The starting design is a 77-residue minibinder that lays two helices across the strands of its target, a DUF4251 domain-containing protein from Parafilimonas. All structures and outcomes here are computed predictions; none comes from an experiment.

Target sequence: MKKTILLLFAVIFISELYAQDSTSAIKSLLDSKRYSFIPQTMNPLRGRTRQLTSSFSLDVKGDSLVVYLPYVGTAYSAPVNPSDAGYNFTSADYEYTVKEGKKGRYEVSMKIKDRFSGTVFYLTVFDNKTALLQATSNDKQGISYNGYIKQGK

Starting binder sequence: DEYLRLYIRLYELNKAMIREKRRRLRRLQREPPSPEVREEIRETREMLRYLEVPKEFMRREIREMAREILEEERHNQ

In silico complex, binder last:
């Protein structure tokens, strides 16, 4: 009787630790605001999915958001500088919200406050750290990227 | 306002991509079987699974922002 009760208690306790550890890892990474999204493919609204190099990223660095993402699609106004065709900027003023979804998934909203053209990024993070990033701005039609997140320095 | 409009555009993008991927999946399922066609079907189904996840959250975000704007308008009237 006593050994059976101890066994059941140990099984319950181990199960709680395992589940908590798995969820805590991704949530802890997102809450740390020290990670990068690494795009592997780009999915414009129109046109083919394109494979990307490893030189692009969206880096969450505490109070700073460092963005270097390619863009293909409709721009509603010409860029001031031709080299600014994509998303290539650092923000020091962005709103950051993390919401937990079902099955260990997370939704991260980033609203850029310190740019001439308002910009939003919406990041869906799956329980295996793969991620879908969706982006639009006042001057660019929406686009999405598939990739993954990793811990930053 | 500005961010509400941007979220609506993201939500419409998400829905448009789902519709396009569903059409693509139907075309692929009618093609003769091959390793290439099977891989394209697998990739298209996976992309549909990814796109369905943010859709509900985007709708919820839009609804919350719209509710806040309407509450402010009623308070100011």
């Amino acid at each position: 009787m006593k050994k059976t009760i101890l066994l059941l208690f140990a099984v319950i306790f181990i199960s709680e630790l395992y589940a908590q550890d798995s969820t805590s890892a991704i949530k802890s990474l997102l809450d740390s605001k020290r990670y990068s999204f690494i795009p592997q493919t780009m999915n414009p609204l129109r046109g083919r999915t394109r494979q990307l190099t490893s030189s692009f990223s969206l880096d969450v660095k505490g109070d700073s958001l460092v963005v270097y993402l390619p863009y293909v699609g409709t721009a509603y106004s010409a860029p001031v500088n031709p080299s600014d065709a994509g998303y290539n900027f650092t923000s020091a003023d962005y709103e950051y919200t993390v919401k937990e979804g079902k099955k260990g998934r997370y939704e991260v909203s980033m609203k850029i406050k310190d740019r001439f053209s308002g910009t939003v990024f919406y990041l869906t993070v799956f329980d295996n750290k793969t991620a879908l990033l969706q982006a639009t701005s006042n001057d660019k039609q929406g686009i999405s990227y598939n990739g993954y997140i990793k811990q930053g320095k | 306002d500005e961010y509400l409009r941007l979220y609506i555009r993201l939500y419409e993008l998400n829905k448009a991509m789902i519709r396009e991927k569903r059409r693509r999946l139907r075309r692929l399922q009618r093609e003769p079987p091959s390793p290439e066609v099977r891989e394209e079907i697998r990739e298209t189904r996976e992309m549909l699974r990814y796109l369905e996840v943010p859709k509900e959250f985007m709708r919820r975000e839009i609804r919350e922002m719209a509710r806040e704007i309407l509450e402010e308008e009623r308070h100011n009237q």

Along the binder's first helix, Y3, L6, Y7 and L10 cover a patch that includes the target's K111, V120, Y122 and T136, while L13 reaches the target's L45, G142 and I143. On the second helix, Y50, V53, P54, F57 and M58 lie across the target's F126, T124, L132, E107 and Y122. The binder's E61 and E64 form salt bridges with the target's K99.

Each variant is built on the best design so far, called the baseline, and compared with it.

## Variant 1: P54L

P54L ranks far lower than the starting design. The binder's P54, in the second helix, rests against the target's L132, but with leucine there the model finds no reliable way to seat the binder. Proline is compact and tends to bend a helix, so the replacement may disturb the local fit, the helix shape or both.

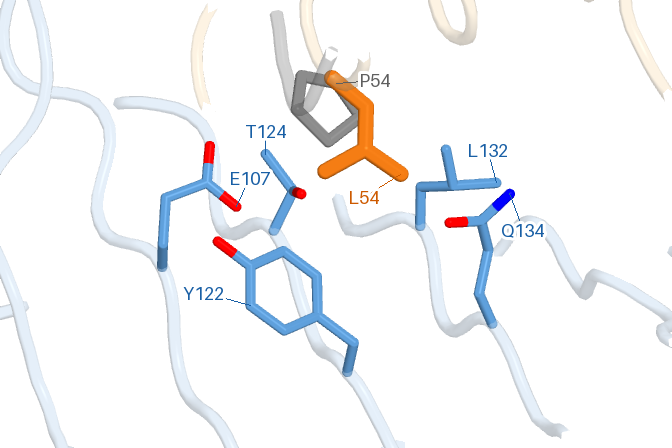
P54L near the target's Y122, T124 and L132, with the old side chain in gray, the new one in orange and target residues in blue. These views use one predicted model apiece and draw its polar contacts as dashes; the text goes by what most predictions agree on, which may be fewer bonds.

## Variant 2: L10K

L10K is predicted to diminish binding. In the first helix, leucine lies against the target's V120, Q134, A135 and T136. Lysine instead leans on the target's Y122 and hydrogen bonds to Q134. The binder shifts, and its Y3, Y7 and L13 lose contacts. A charged side chain probably sits poorly in this sheltered spot, even with a polar partner.

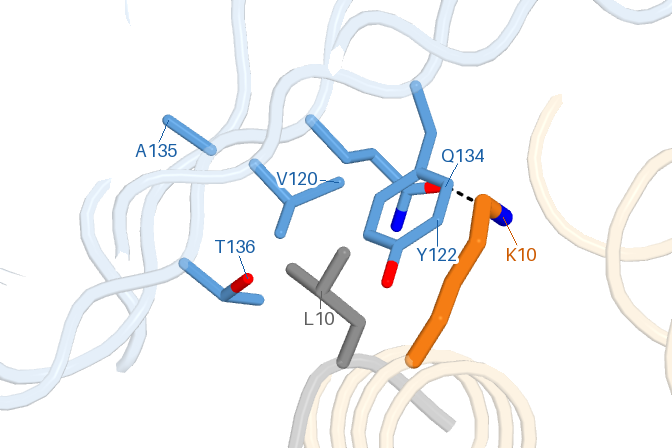
L10K among the target's V120, Y122, Q134, A135 and T136.

## Variant 3: Y50Q

Y50Q outperforms the baseline in silico. Both side chains rest on the target's F126 from the second helix, but glutamine trades tyrosine's hydrogen bond to the target's T130 for one to N146. The flexible amide may be better placed for polar pairing, and the ring seems unnecessary. This variant becomes the baseline.

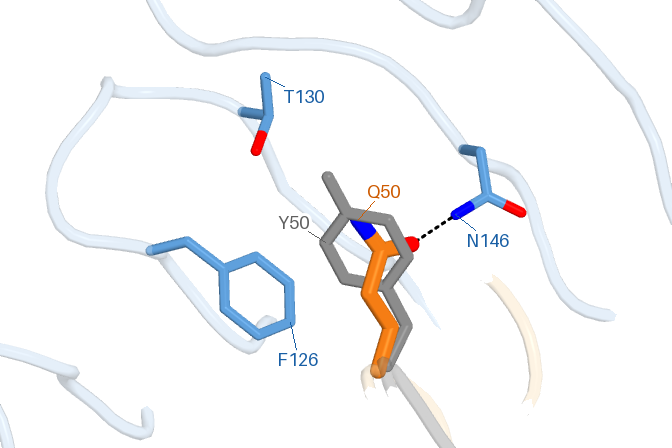
Y50Q with the target's F126, T130 and N146.

## Variant 4: R9K

R9K leaves the ranking about where it was. Lysine keeps the first helix's hydrogen bond to the backbone of the target's S137 but gives up arginine's contact with the target's Y76. Either long, basic side chain appears adequate, and the baseline keeps arginine.

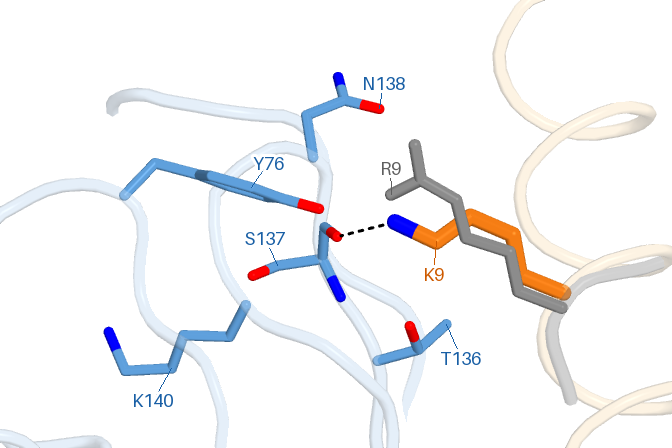
R9K beside the target's Y76, S137 and N138.

## Variant 5: R9F, M17N and P54L

With R9F, M17N and P54L together, the binder is much less likely to bind, by the model. No dependable pose emerges. Phenylalanine cannot make R9's side-chain hydrogen bond to the target's S137, and asparagine is shorter and more polar than M17, which lies against the target's N43 and S144. P54L was already very costly alone, so this says little about the other two replacements.

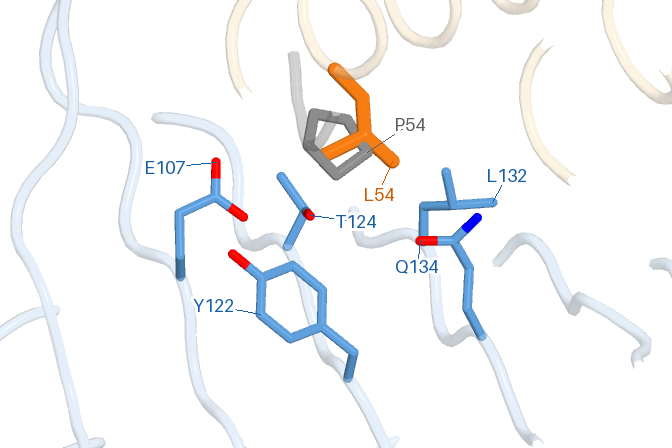
P54L, one of this variant's replacements, near the target's Y122, L132 and Q134.

## Variant 6: P54Y

The calculation strongly disfavors P54Y. In the current baseline, the proline nestles against the target's Y122 and L132, while the tyrosine version has no convincing placement. As with leucine, the likely causes are extra bulk and the loss of proline's backbone constraint.

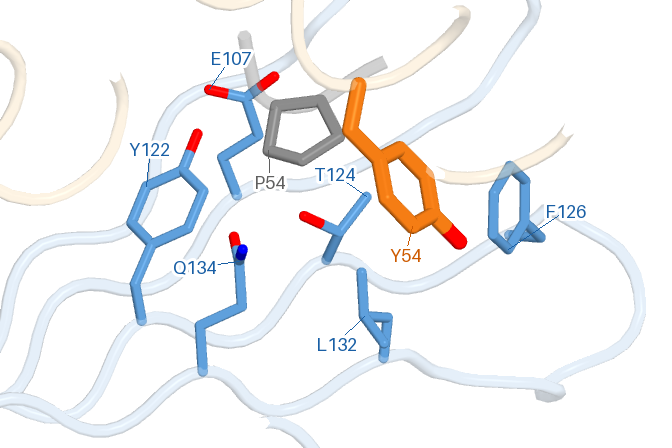
P54Y amid the target's Y122, T124, F126 and L132.

## Variant 7: E2R

E2R ranks level with the baseline and is not kept. At the start of the first helix, glutamate hydrogen bonds to the target's N138, whereas arginine finds no lasting partner. That a charge reversal matters so little suggests this peripheral bond contributes little.

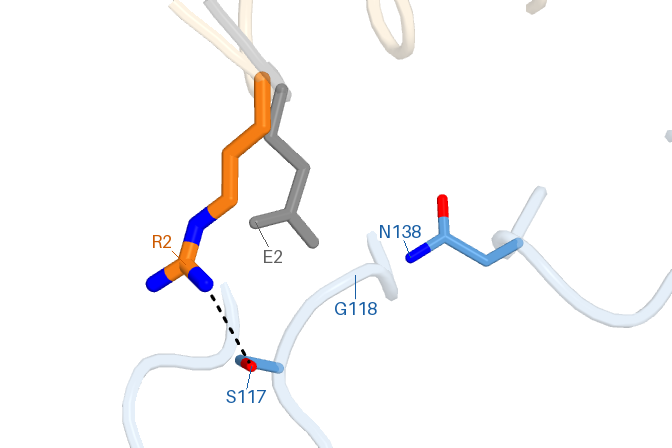
E2R near the target's S117, G118 and N138.

## Variant 8: L6H, F57Y and M58V

The combination of L6H, F57Y and M58V underperforms in silico. Histidine keeps L6's contacts with the target's G118 and V120 but loses T136 and S137, and the binder's Y3 and L10 also shed contacts. On the second helix, Y57 retains phenylalanine's partners and adds a hydrogen bond to the target's K102 backbone, while V58 still meets the target's Y122. Looser packing along the first helix is a plausible cause, though no replacement is isolated.

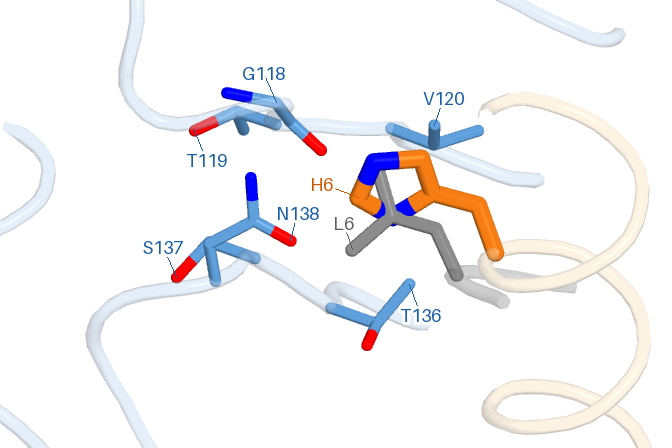
L6H, one of this variant's replacements, with the target's G118, V120, T136 and S137.

## Variant 9: E31M

E31M makes no appreciable difference to predicted binding. The position lies in the binder's loop, where neither glutamate nor methionine holds a contact with the target. The baseline stays as it is.

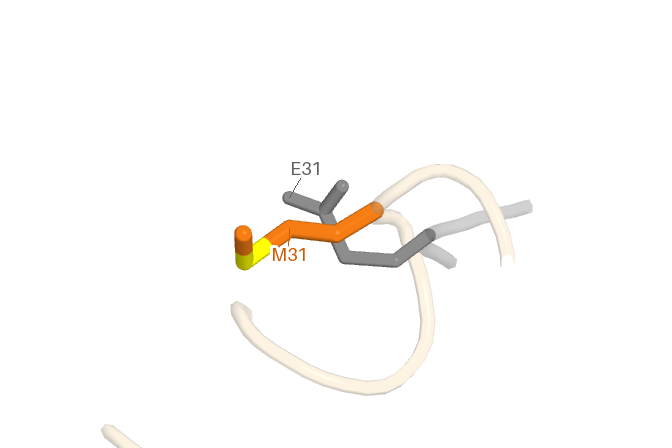
E31M, with no target residue close enough to be drawn.

## Variant 10: Y7H

Y7H ranks about the same as the baseline. On the first helix, tyrosine hydrogen bonds to the target's S109 and lies against K111, V120 and Y122; the smaller histidine only grazes S109 and Y122. The binder shifts, with its E2 gaining a salt bridge to the target's K111 and its R9 a hydrogen bond to N138. These may offset the losses. Tyrosine is retained.

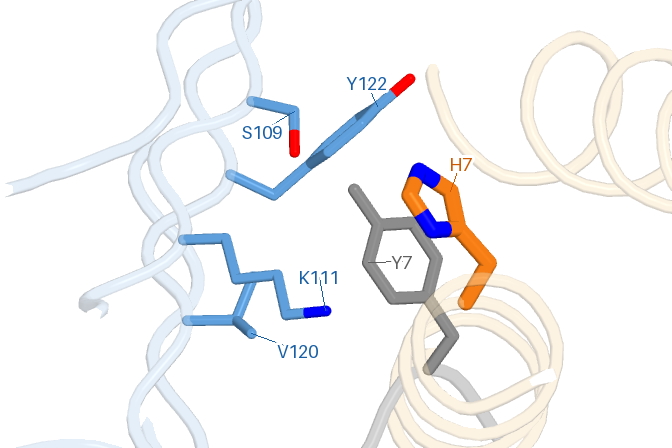
Y7H beside the target's S109, K111, V120 and Y122.

## Variant 11: E2A, L6I and M58S

Together, E2A, L6I and M58S are predicted to diminish binding sharply. The model cannot settle on a pose. Alanine cannot make E2's hydrogen bond to the target's N138, isoleucine changes the shape presented to the target's V120 and T136, and serine offers far less surface than M58 to the target's Y122. Since E2R was tolerated, suspicion falls on the two packing positions, but their effects cannot be separated.

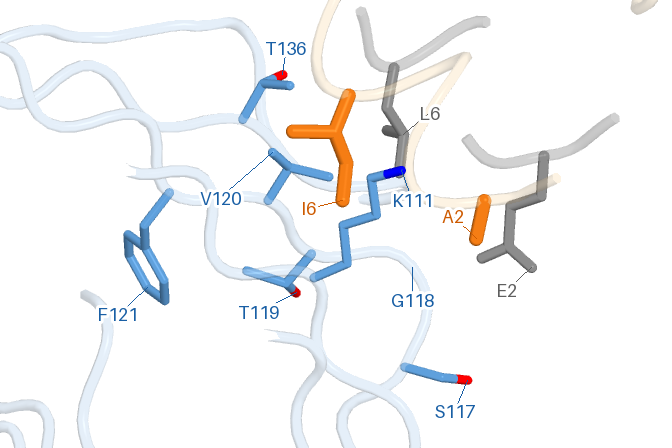
L6I and E2A laid onto the earlier design's pose, near the target's G118, V120 and T136.

## Variant 12: P54N

P54N falls far below the baseline in the ranking. Asparagine does find a place, touching the target's L132 and hydrogen bonding to T124 and Q134, although proline's contact with Y122 disappears. The binder's R49 also comes close to the target's R105, a like charge. With nonpolar, aromatic and polar replacements all faring badly, proline's own shape or its effect on the helix is the likeliest explanation.

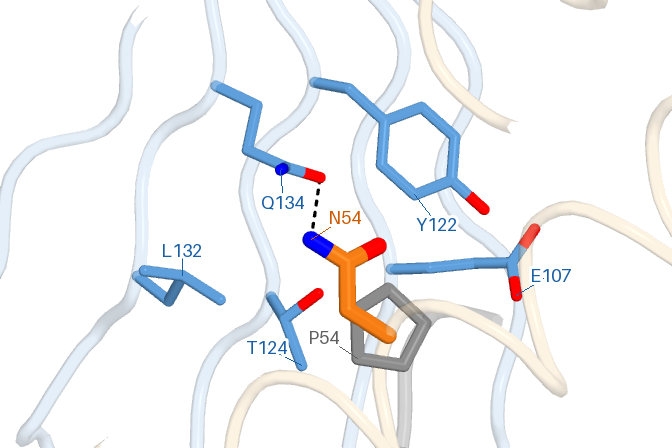
P54N with the target's Y122, T124, L132 and Q134.

## Variant 13: F57I

F57I is less likely to bind, by the model. Phenylalanine extends from the second helix to the target's G101 and E107, whereas isoleucine reaches only E107. A shorter side chain that branches near the backbone probably covers too little of this strand surface.

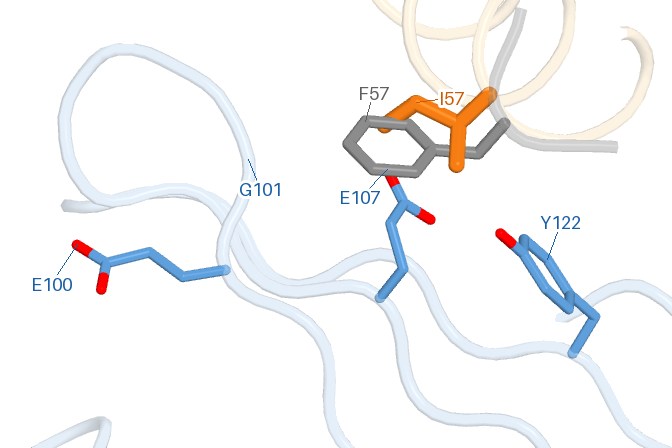
F57I near the target's E100, G101 and E107.

## Variant 14: L13I, Q50V and P54H

L13I, Q50V and P54H together are heavily disfavored by the calculation, which yields no trustworthy complex. Isoleucine reshapes the side chain facing the target's L45, G142 and I143, and valine cannot make Q50's hydrogen bond to the target's N146. Given the earlier results at position 54, losing proline could be enough to explain the drop.

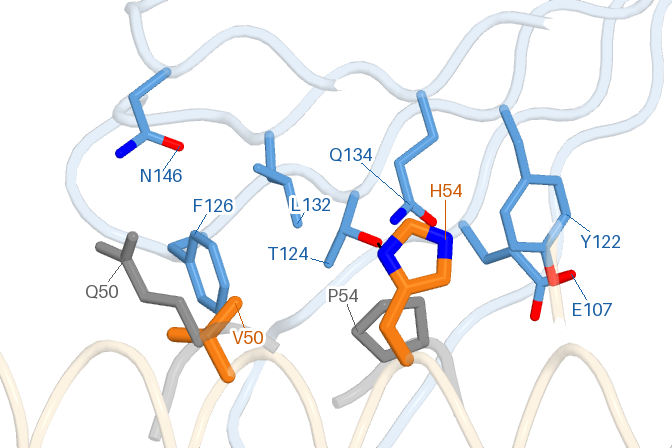
P54H and Q50V with the target's Y122, F126, L132 and N146.

## Variant 15: M47L, F57M and E61D

The set of M47L, F57M and E61D outperforms the baseline by a wide margin in silico. All three lie in the second helix. L47 rests on the target's N43, where methionine had no stable contact in the baseline. M57 keeps the target's E107 and exchanges G101 for K99, perhaps because it has more reach and flexibility than isoleucine. D61 preserves the salt bridge to the target's K99 and adds a hydrogen bond to Y122.

The binder's E64 also regains its salt bridge with the target's K99, while P54 loses touch with L132. A better fit around the target's K99 and Y122 may explain the gain, but no single replacement can take the credit. All three enter the baseline.

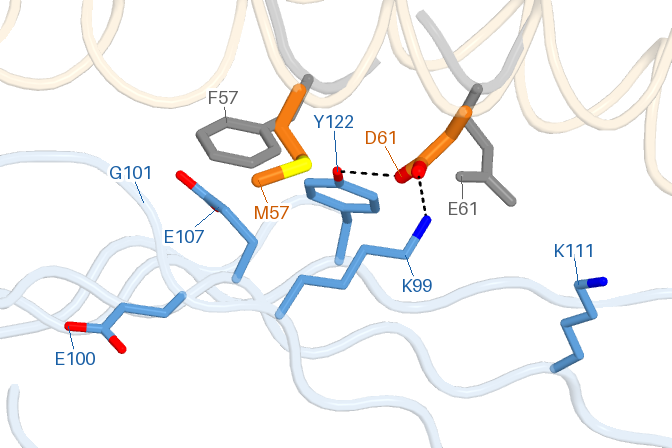
F57M and E61D around the target's K99, G101, E107 and Y122.

## Variant 16: Y3N

Y3N neither raises nor lowers the ranking noticeably. Near the start of the first helix, tyrosine lies against the target's K111, K113 and V120 and hydrogen bonds to the I112 backbone. Asparagine keeps none of this. Farther along, the binder's K21, R24 and E40 pick up contacts with the target's P44, G47 and R48, which may compensate. The baseline keeps Y3.

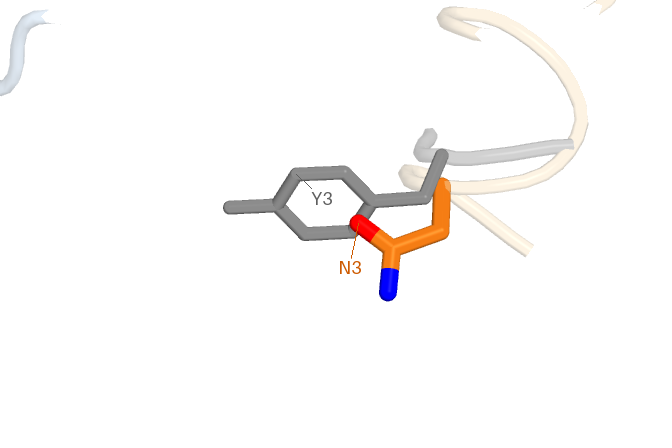
Y3N, shown with the old binder laid onto the new pose and no target residue near enough to be drawn.

## Variant 17: L13F

L13F is predicted to boost binding. Phenylalanine meets the same target residues as leucine: L45, G142 and I143. The partners alone therefore do not explain the gain, but a broad ring may fill the space beside the first helix more fully, especially over a glycine, which has no side chain. F13 joins the baseline.

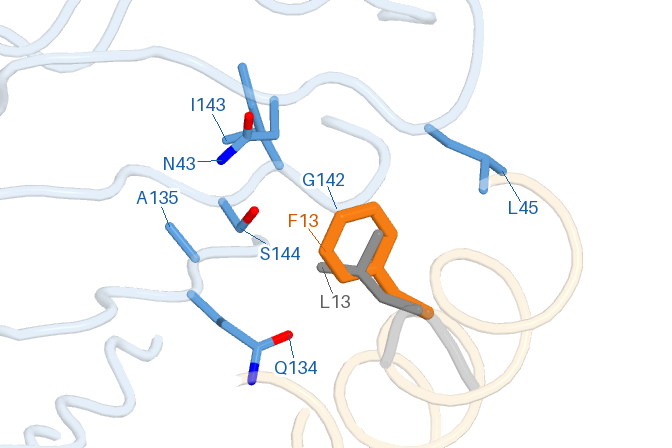
L13F with the target's L45, G142 and I143.

## Variant 18: Y7F, L10F and L51F

Combining Y7F, L10F and L51F gives a design that ranks much lower. F7 lacks the hydroxyl that bonded to the target's S109 and keeps only Y122 as a partner. F10 spreads onto the target's V120 and F121, and F51 presses on L132 and S144 where leucine had only brushed the surface. Meanwhile, the binder's E2 and Y3 lose their original hydrogen bonds. The added bulk may push the helices out of position, though the blame cannot be assigned to one replacement.

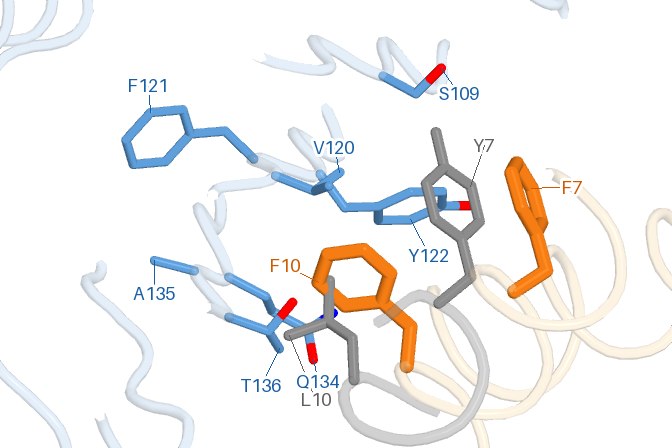
L10F and Y7F with the target's S109, V120, F121 and Y122.

## Variant 19: K55R

The calculation treats K55R and the baseline about equally. Although the position adjoins the binder's P54, neither lysine nor arginine engages the target consistently, and the charge is unchanged. Lysine stays.

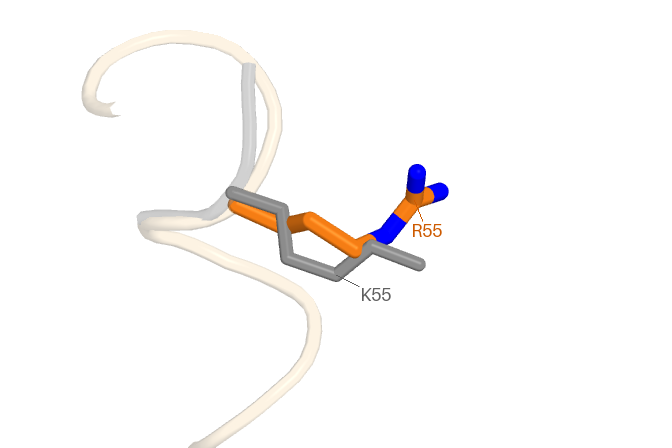
K55R, with no target residue within drawing range.

## What the predictions favor

The best design is variant 17, which carries L13F, M47L, Y50Q, F57M and E61D. It ranks far above the starting design, and the model is confident in its interface.

Final binder sequence: DEYLRLYIRLYEFNKAMIREKRRRLRRLQREPPSPEVREEIRETRELLRQLEVPKEMMRRDIREMAREILEEERHNQ

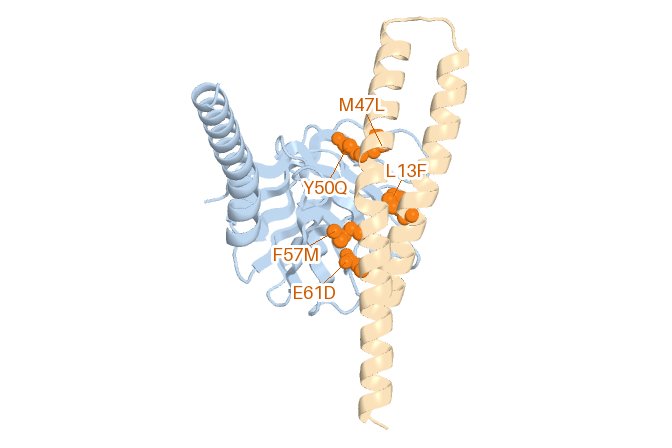
The final complex, with the target in pale blue, the binder in pale orange and the side chains that differ from the start as orange spheres.

On the binder's first helix, the predictions favor nonpolar side chains matched to the available space. Leucine suits position 10, over the target's Q134 to T136, and phenylalanine suits position 13, against the target's L45, G142 and I143. L6 is worth keeping over the target's V120, although the evidence comes only from combined replacements.

On the second helix, the clearest preference is for proline at position 54, beside the target's Y122. Glutamine is favored over tyrosine at position 50, where it touches the target's F126 and bonds to N146. L47, M57 and D61 are favored as a group, supplying a nonpolar contact with the target's N43, a long side chain across K99 and E107, and a short acid that links K99 with Y122.

Binder positions 2, 3, 7, 9, 31 and 55 each tolerate the single replacement tried, with no predicted gain. The calculations argue against replacing P54, putting lysine at position 10 or isoleucine at 57, and introducing phenylalanine at 7, 10 and 51 together. They also give no reason to chase hydrogen bonds at the expense of shape, since both K10 and N54 make new ones and still rank lower.